The site on this glutaredoxin domain-containing protein from Tylenchomorpha posed a problem of mixed chemistry: lysines and glutamates lay among nonpolar residues across helices, strands and loops, so a binder had to cover hydrophobic surface while accommodating charge. The binder was a nanobody (VHH). All structures and binding effects described here came from structure prediction, not from laboratory measurement.

Target sequence: MGAAESKLSEKVDEKGIKKEIGECPVVIYTKSECGYCKMAKDLLEKERINYREHELGHLQREDPETYQKRVNGLVYITRHKTMPQVFICESFIGGFTELNKLAQEGKLKEEISRSNSSSIYWHHHSSFSNSC

Starting nanobody: QVQLQESGGGLVQPGGSLRLSCAASGFTFSASPSYWVRQAPEKGLEWVSVIFAYTGKTYYADSVKGRFTVSRDNAKNTLYLQMNSLKPEDAAQYYCAKKLILGLADRERVRGQGTQVTVSS

A model of the two together, with the target as the first chain:
């Protein structure tokens, strides 16, 4: 039994996921036909919080090998398999339930900033830069 | 075991500049986002800036945009805040912080003792 030791990066795209979650203050991973994903996006939009979405369902059909490496990367970082997966300032906060609890406690914008959502962290007016 | 120590505060006139430093030991800044926060007398903590670990992207409170610049030197394990065009409103105790993530994923927040910035004519 001489199984070769394989590198984690060949089966787990941890670096790609880290780059993505560092691109914007709020990053969300979603899948097709996901009720909680829609609820999370609706909540962020109601609060006027800009976010970057990575919808993985279409990738599953287009490039299943890459899809699996990215899902493996997410699970490696978060230890969670379910969607949505919400990141604020590079830190995993959970899914819709956790996001909603922050919003109900009035702490969602504090988690991102102490100012209102129109002036802090979000670069929606500079969409042609490398911001979200 | 993880320690953060801020330095570089002092008294400056309005329009002046200061460079704050935050030295870390027992921890590497490049592994998680790094924050500057401040507290003026009788006020709560105010977020000032963040530098992301994975991309190095920086974000600022509106009150300091264009005047403050956060940076890091990974070889020296040090975080910096360059503060230009200082205003009386900027007077505060300044802290660097790691894992300033609040809410449900409670994590121990690490910050130093702070360094005082005073702006007066």
């Amino acid at each position: 039994m001489g199984a070769a030791e394989s590198k984690l990066s060949e089966k787990v795209d941890e670096k790609g996921i880290k780059k993505e979650i560092g691109e914007c203050p709020v990053v969300i991973y979603t899948k097709s036909e996901c009720g909680y994903c829609k609820m999370a996006k609706d909540l962020l939009e109601k609060e006027r919080i800009n976010y970057r979405e990575h919808e993985l369902g279409h990738l599953q059909r287009e490039d299943p090998e890459t899809y699996q490496k990215r899902v493996n990367g997410l699970v490696y970082i978060t230890r969670h398999k379910t969607m949505p997966q919400v990141f604020i300032c590079e830190s995993f906060i959970g899914g819709f339930t956790e996001l909603n609890k922050l919003a109900q406690e009035g702490k969602l914008k504090e988690e991102i900033s102490r100012s209102n959502s129109s002036s802090i962290y979000w670069h929606h007016h500079s969409s042609f830069s490398n911001s979200c | 075991q993880v320690q953060l120590q801020e330095s570089g505060g002092g008294l400056v006139q309005p329009g002046g500049s200061l460079r704050l430093s935050c030295a870390a030991s027992g921890f590497t800044f490049s592994a998680s986002p790094s924050y500057w926060v401040r507290q003026a007398p009788e006020k709560g903590l105010e977020w000032v800036s963040v530098i992301f670990a994975y991309t190095g992207k920086t974000y600022y409170a509106d009150s300091v945009k264009g005047r403050f610049t956060v940076s890091r030197d990974n070889a020296k394990n040090t975080l910096y805040l360059q503060m230009n065009s200082l205003k009386p409103e900027d007077a505060a105790q300044y802290y660097c912080a790691k894992k300033l993530i609040l809410g449900l994923a409670d994590r121990e927040r690490v910050r130093g003792q702070g360094t005082q910035v005073t702006v007066s004519s």

Numbering was sequential along each chain and followed no antibody scheme. Initially, nanobody CDR2 lay against target residues from K18 to P25, along with C89 and E90. CDR1 also touched target E90, and CDR3 reached target S91 and E98. Each variant was made from and compared with the reference, the best design up to that point. All mutations were in the nanobody.

## Variant 1: position 54

Y to S at position 54, in CDR2, ranked lower than the start. The tyrosine had rested against target K18, I21 and E90, with a backbone hydrogen bond to E90. The variant could not be placed reliably, perhaps because serine lacked a ring to cover that surface.

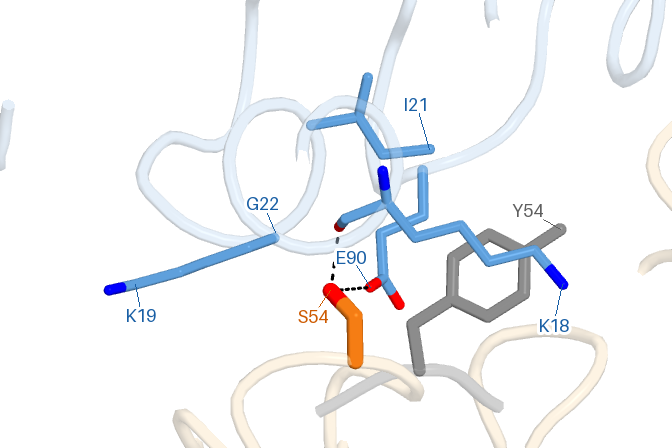
Y to S at position 54, with the old side chain gray, the new one orange, and target residues, including K18, I21 and E90, blue. Only one of the repeated predictions is pictured each time, with dashes for its possible hydrogen bonds; the text goes by what most predictions agree on, which may be fewer bonds.

## Variant 2: position 99

K to Y at position 99, in CDR3, ranked higher and became the reference. The lysine had no consistent partner, whereas tyrosine lay against target R114 and hydrogen-bonded to its backbone. This may have explained the gain, although the nanobody also shifted and its P33 lost contact with target E90.

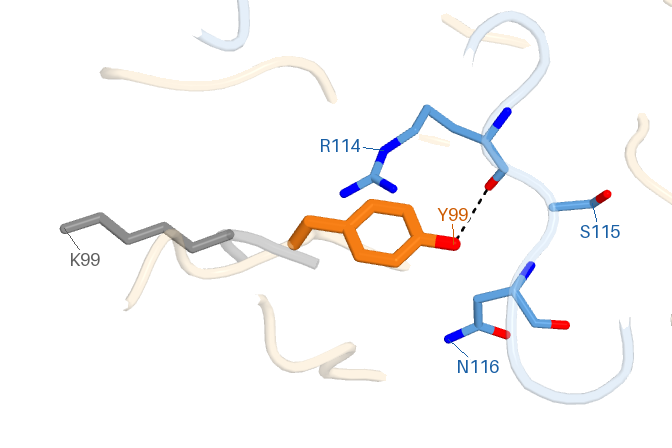
K to Y at position 99, with target R114, S115 and N116.

## Variant 3: positions 53 and 54

Together, A to H at position 53 and Y to H at position 54 were predicted to be strongly deleterious. Both original CDR2 residues had made backbone hydrogen bonds to target E90, and the tyrosine had also covered target K18 and I21. No dependable binding geometry emerged, and this variant could not separate the two effects.

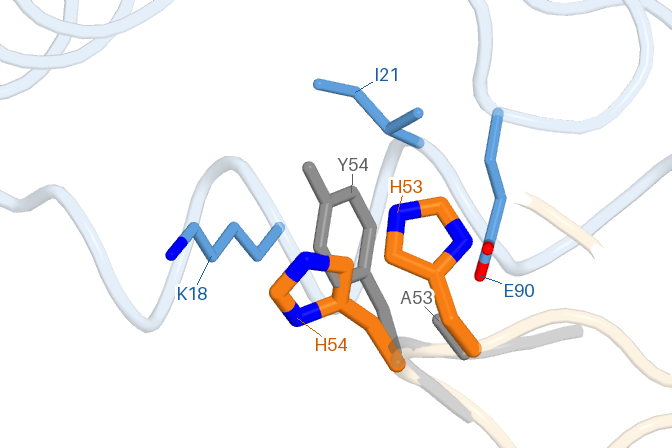
A to H at position 53 and Y to H at position 54, overlaid on the earlier pose, with target K18, I21 and E90.

## Variant 4: position 55

T to V at position 55, in CDR2, ranked far lower. Threonine had touched target K19 and G22 and hydrogen-bonded to the G22 backbone, while the variant's placement was uncertain. Since valine is similar in size, the missing hydroxyl was a likely cause.

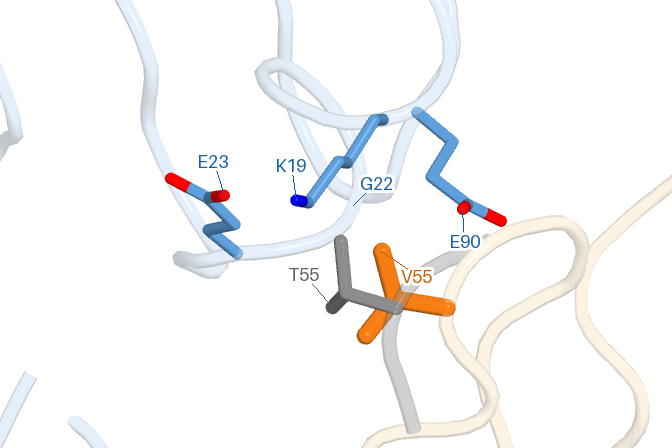
T to V at position 55, with target K19, G22, E23 and E90.

## Variant 5: position 52

F to Y at position 52, in CDR2, was predicted to be very harmful. Phenylalanine had nestled among target G22, C24, P25, C89, E90 and F128. Tyrosine yielded no credible complex, suggesting that its hydroxyl lacked room or a partner.

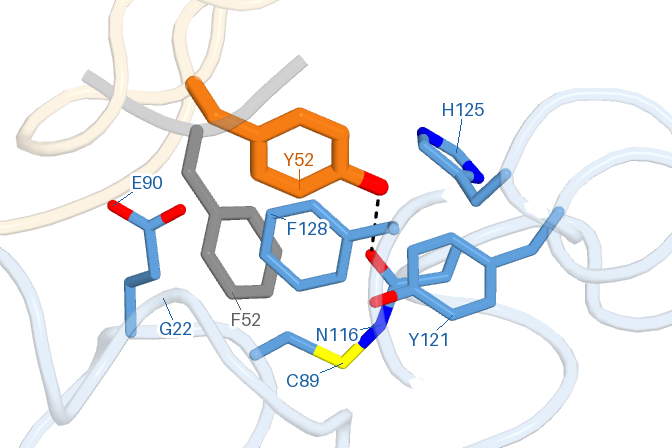
F to Y at position 52, with target G22, C89, E90 and F128.

## Variant 6: position 109

R to L at position 109, in CDR3, was predicted to be beneficial and joined Y99 in the reference. Arginine had only grazed target S117, whereas leucine met target I120, a hydrophobic pairing that plausibly helped. The nanobody also moved, restoring contact between its P33 and target E90.

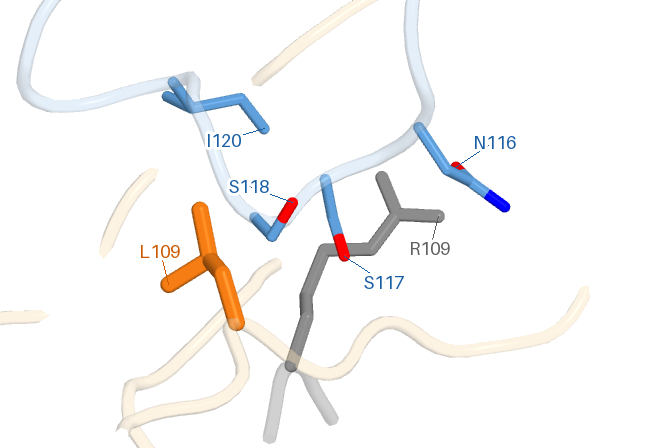
R to L at position 109, with target S117 and I120.

## Variant 7: position 52

Repeated on the new reference, F to Y at position 52 again ranked far lower. Phenylalanine had contacted target G22, C24, P25, C89 and E90, and tyrosine left the arrangement unresolved. The shifted interface apparently still did not accommodate the hydroxyl.

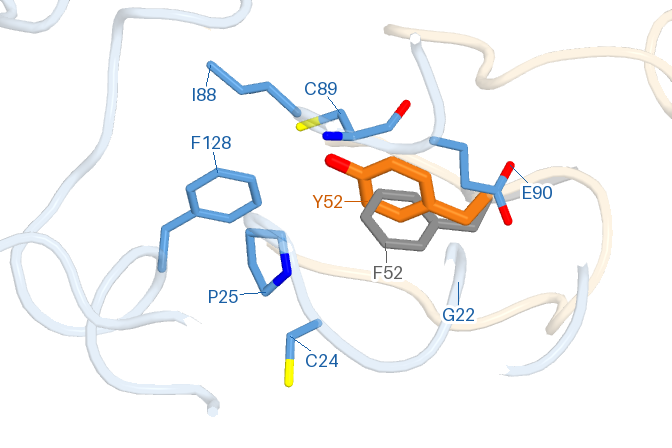
F to Y at position 52, overlaid on the earlier pose, with target G22, C24, P25, C89 and E90.

## Variant 8: positions 35 and 105

Combining Y to A at position 35, in CDR1, with A to D at position 105, in CDR3, was predicted to be very harmful. The tyrosine had brushed target C89, and the alanine had sat against target E98. The variant had no trustworthy placement. Repulsion between aspartate and that glutamate was plausible, but removing the tyrosine could also have contributed.

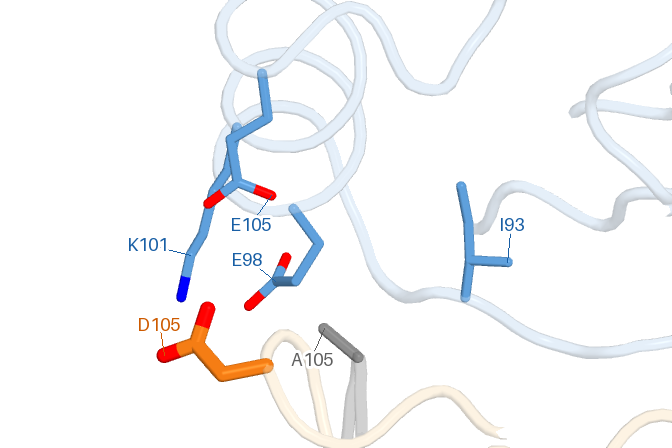
A to D at position 105, overlaid on the earlier pose, with target I93, E98 and K101.

## Variant 9: position 52

With F to W at position 52, the design ranked far lower. Phenylalanine's fit between target P25, C89 and their neighbours gave way to an ill-defined complex. The larger ring may have exceeded the available space.

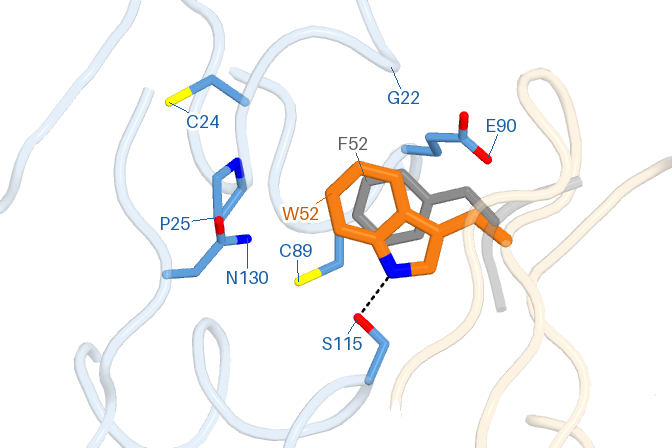
F to W at position 52, with target G22, C24, P25, C89 and E90.

## Variant 10: position 104

L to H at position 104, in CDR3, was predicted to be deleterious. Leucine had contacted target H80, F92 and E98. Histidine kept H80 and F92 and hydrogen-bonded to H80, but lost E98. Nanobody R107 also gained a hydrogen bond to the target F92 backbone. The new polar contacts apparently did not compensate for leucine's nonpolar fit.

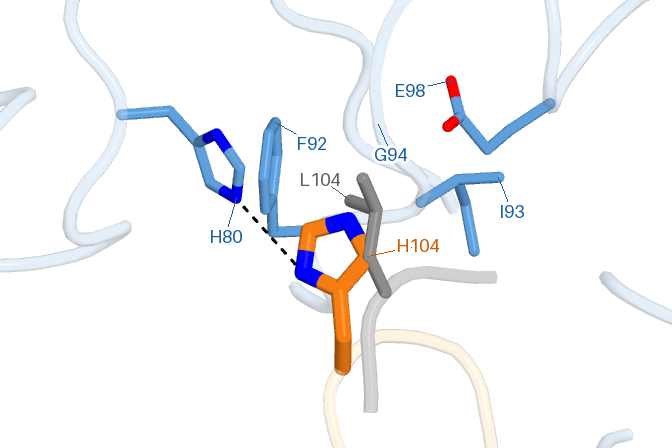
L to H at position 104, with target H80, F92 and E98.

## Variant 11: position 52

F to L at position 52 ranked far lower. Leucine retained target G22, C89 and E90 but no longer reached C24 or P25. The nanobody shifted, and its P33 parted from target E90. The smaller side chain seemed unable to span the surface that phenylalanine had covered.

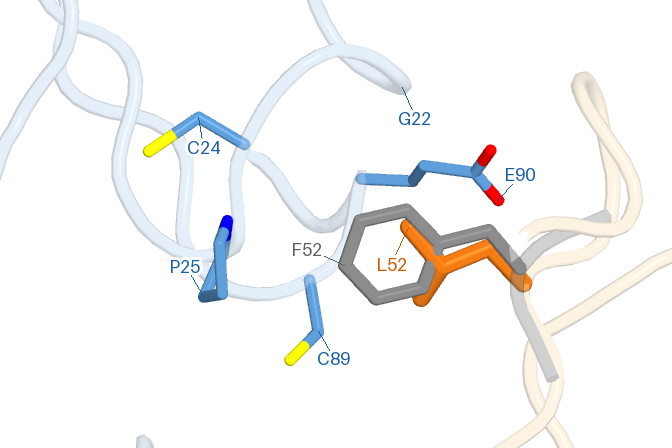
F to L at position 52, with target G22, C24, P25, C89 and E90.

## Variant 12: positions 57 and 107

K to I at position 57, in CDR2, paired with R to H at position 107, in CDR3, was predicted to be strongly deleterious. Lysine had hydrogen-bonded to the target E23 backbone, which an isoleucine side chain cannot do, while arginine had no regular partner. The new complex was uncertain, and neither mutation could be blamed individually.

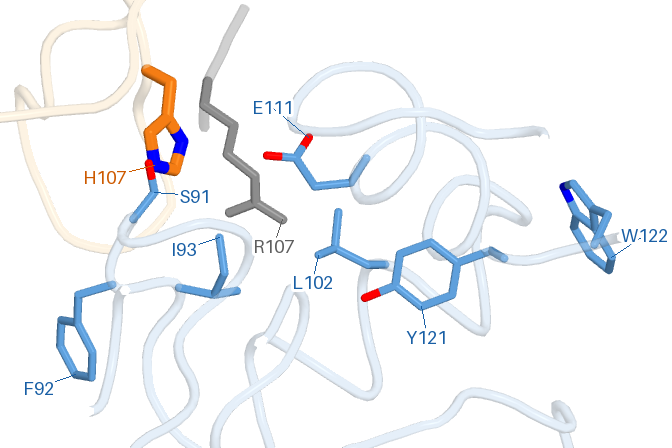
R to H at position 107, with target S91, F92 and E111.

## Variant 13: position 52

F to I at position 52 was predicted to be very harmful. No reliable arrangement replaced the ring's contacts around target P25 and C89. Taken with tyrosine, tryptophan and leucine, this suggested that phenylalanine's particular shape mattered beyond hydrophobicity or aromaticity alone.

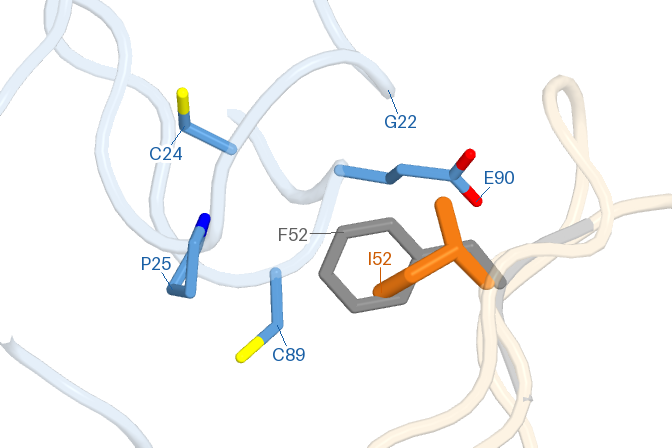
F to I at position 52, overlaid on the earlier pose, with target G22, C24, P25, C89 and E90.

## Variant 14: position 107

R to W at position 107 ranked far lower. Arginine had held no persistent target contact, yet the tryptophan variant could not be positioned with any certainty. The contacts did not explain this result.

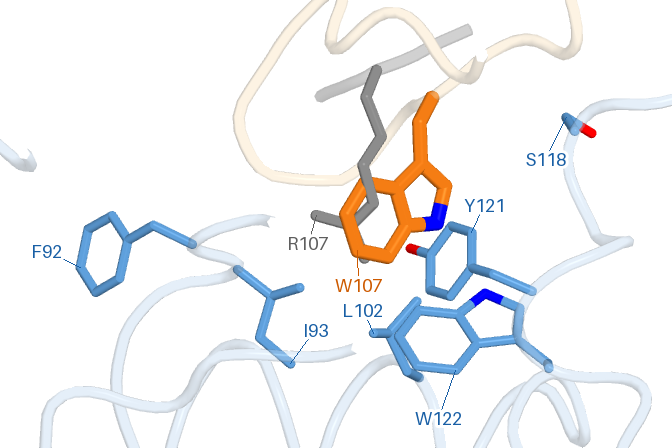
R to W at position 107, overlaid on the earlier pose, with target F92, I93 and L102.

## Variant 15: position 107

The charge reversal R to E at position 107 was predicted to be strongly deleterious. Where arginine had lacked a fixed partner, glutamate formed a salt bridge with target R114 but also approached the negatively charged target E111. Every replacement at this position had removed a positive charge, which may have suited this neighbourhood.

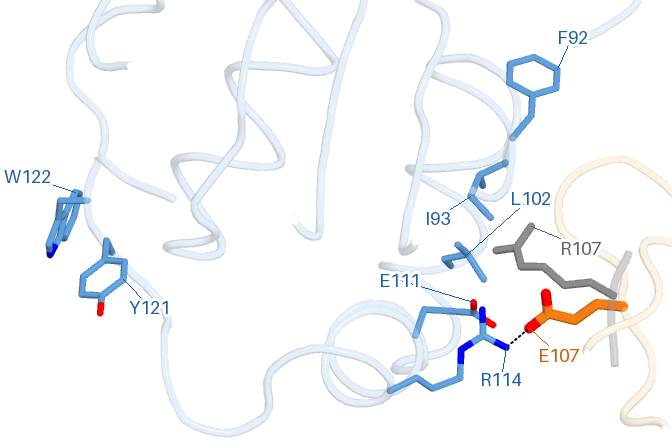
R to E at position 107, with target E111 and R114.

## Variant 16: positions 31 and 59

A to E at position 31, in CDR1, together with Y to F at position 59, in CDR2, ranked higher, and both entered the reference. Position 31 had no lasting target contact before or after. At position 59, tyrosine had touched target P25 and F128, while phenylalanine kept only P25. The binding geometry shifted, but the contacts neither explained the gain nor showed which mutation produced it.

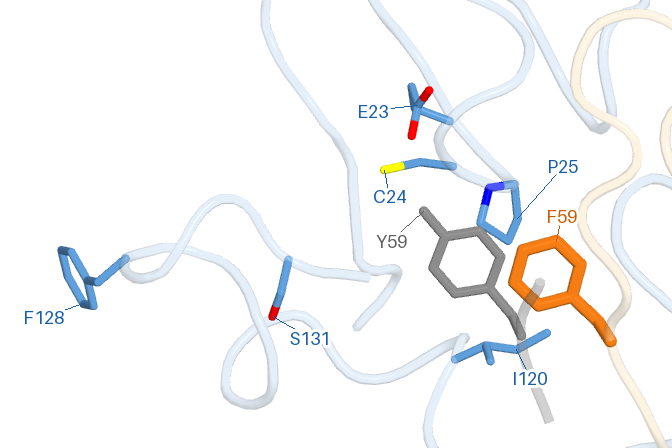
Y to F at position 59, with target P25 and F128.

## Variant 17: position 54

Y to H at position 54 was predicted to be neutral, and the reference kept tyrosine. Histidine preserved the contacts with target K18, I21 and E90 and the backbone hydrogen bond to E90, suggesting that another flat ring could serve where serine had not. This pointed to position 53 as the likelier problem in variant 3, although the background differed.

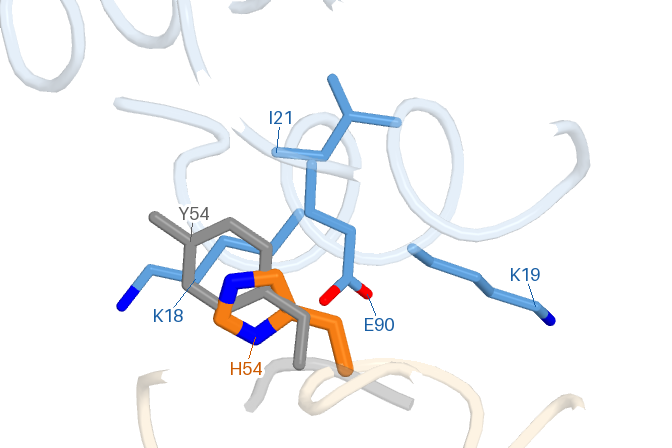
Y to H at position 54, with target K18, I21 and E90.

## The resulting design and the target's preferences

Variant 16 was the best overall and ranked far higher than the start, with moderate confidence in its predicted interface. It carried A to E at position 31, Y to F at position 59, K to Y at position 99 and R to L at position 109.

Final nanobody: QVQLQESGGGLVQPGGSLRLSCAASGFTFSESPSYWVRQAPEKGLEWVSVIFAYTGKTFYADSVKGRFTVSRDNAKNTLYLQMNSLKPEDAAQYYCAKYLILGLADRELVRGQGTQVTVSS

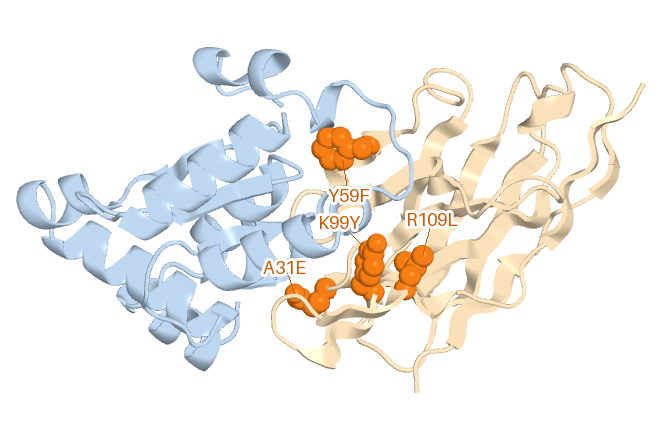
The final complex, with the target pale blue, the nanobody pale orange, and side chains differing from the start as orange spheres.

In this model, CDR2 carried much of the interface, with backbone hydrogen bonds from nanobody A53, Y54 and T55 to target E90. Nanobody K57 and R107 formed salt bridges with target E23 and E111, respectively. Nanobody A105 paired its backbone with that of target I93 and lay against target E98 and L102. Nanobody Y99 and L109 were each predicted to be helpful when introduced, although neither retained a steady contact here.

The predictions favored a binder with phenylalanine at 52 spanning target P25 and C89, a flat ring at 54 against target K18 and I21, a hydrogen-bonding threonine at 55, nonpolar leucine at 104 and positively charged arginine at 107. They disfavored larger, more polar or aliphatic replacements at 52, serine at 54, loss of the hydroxyl at 55, histidine at 104, and a bulky aromatic or acidic residue at 107. More tentatively, because the evidence came from paired mutations, they favored keeping tyrosine at 35, lysine at 57 and small, uncharged residues at 53 and 105.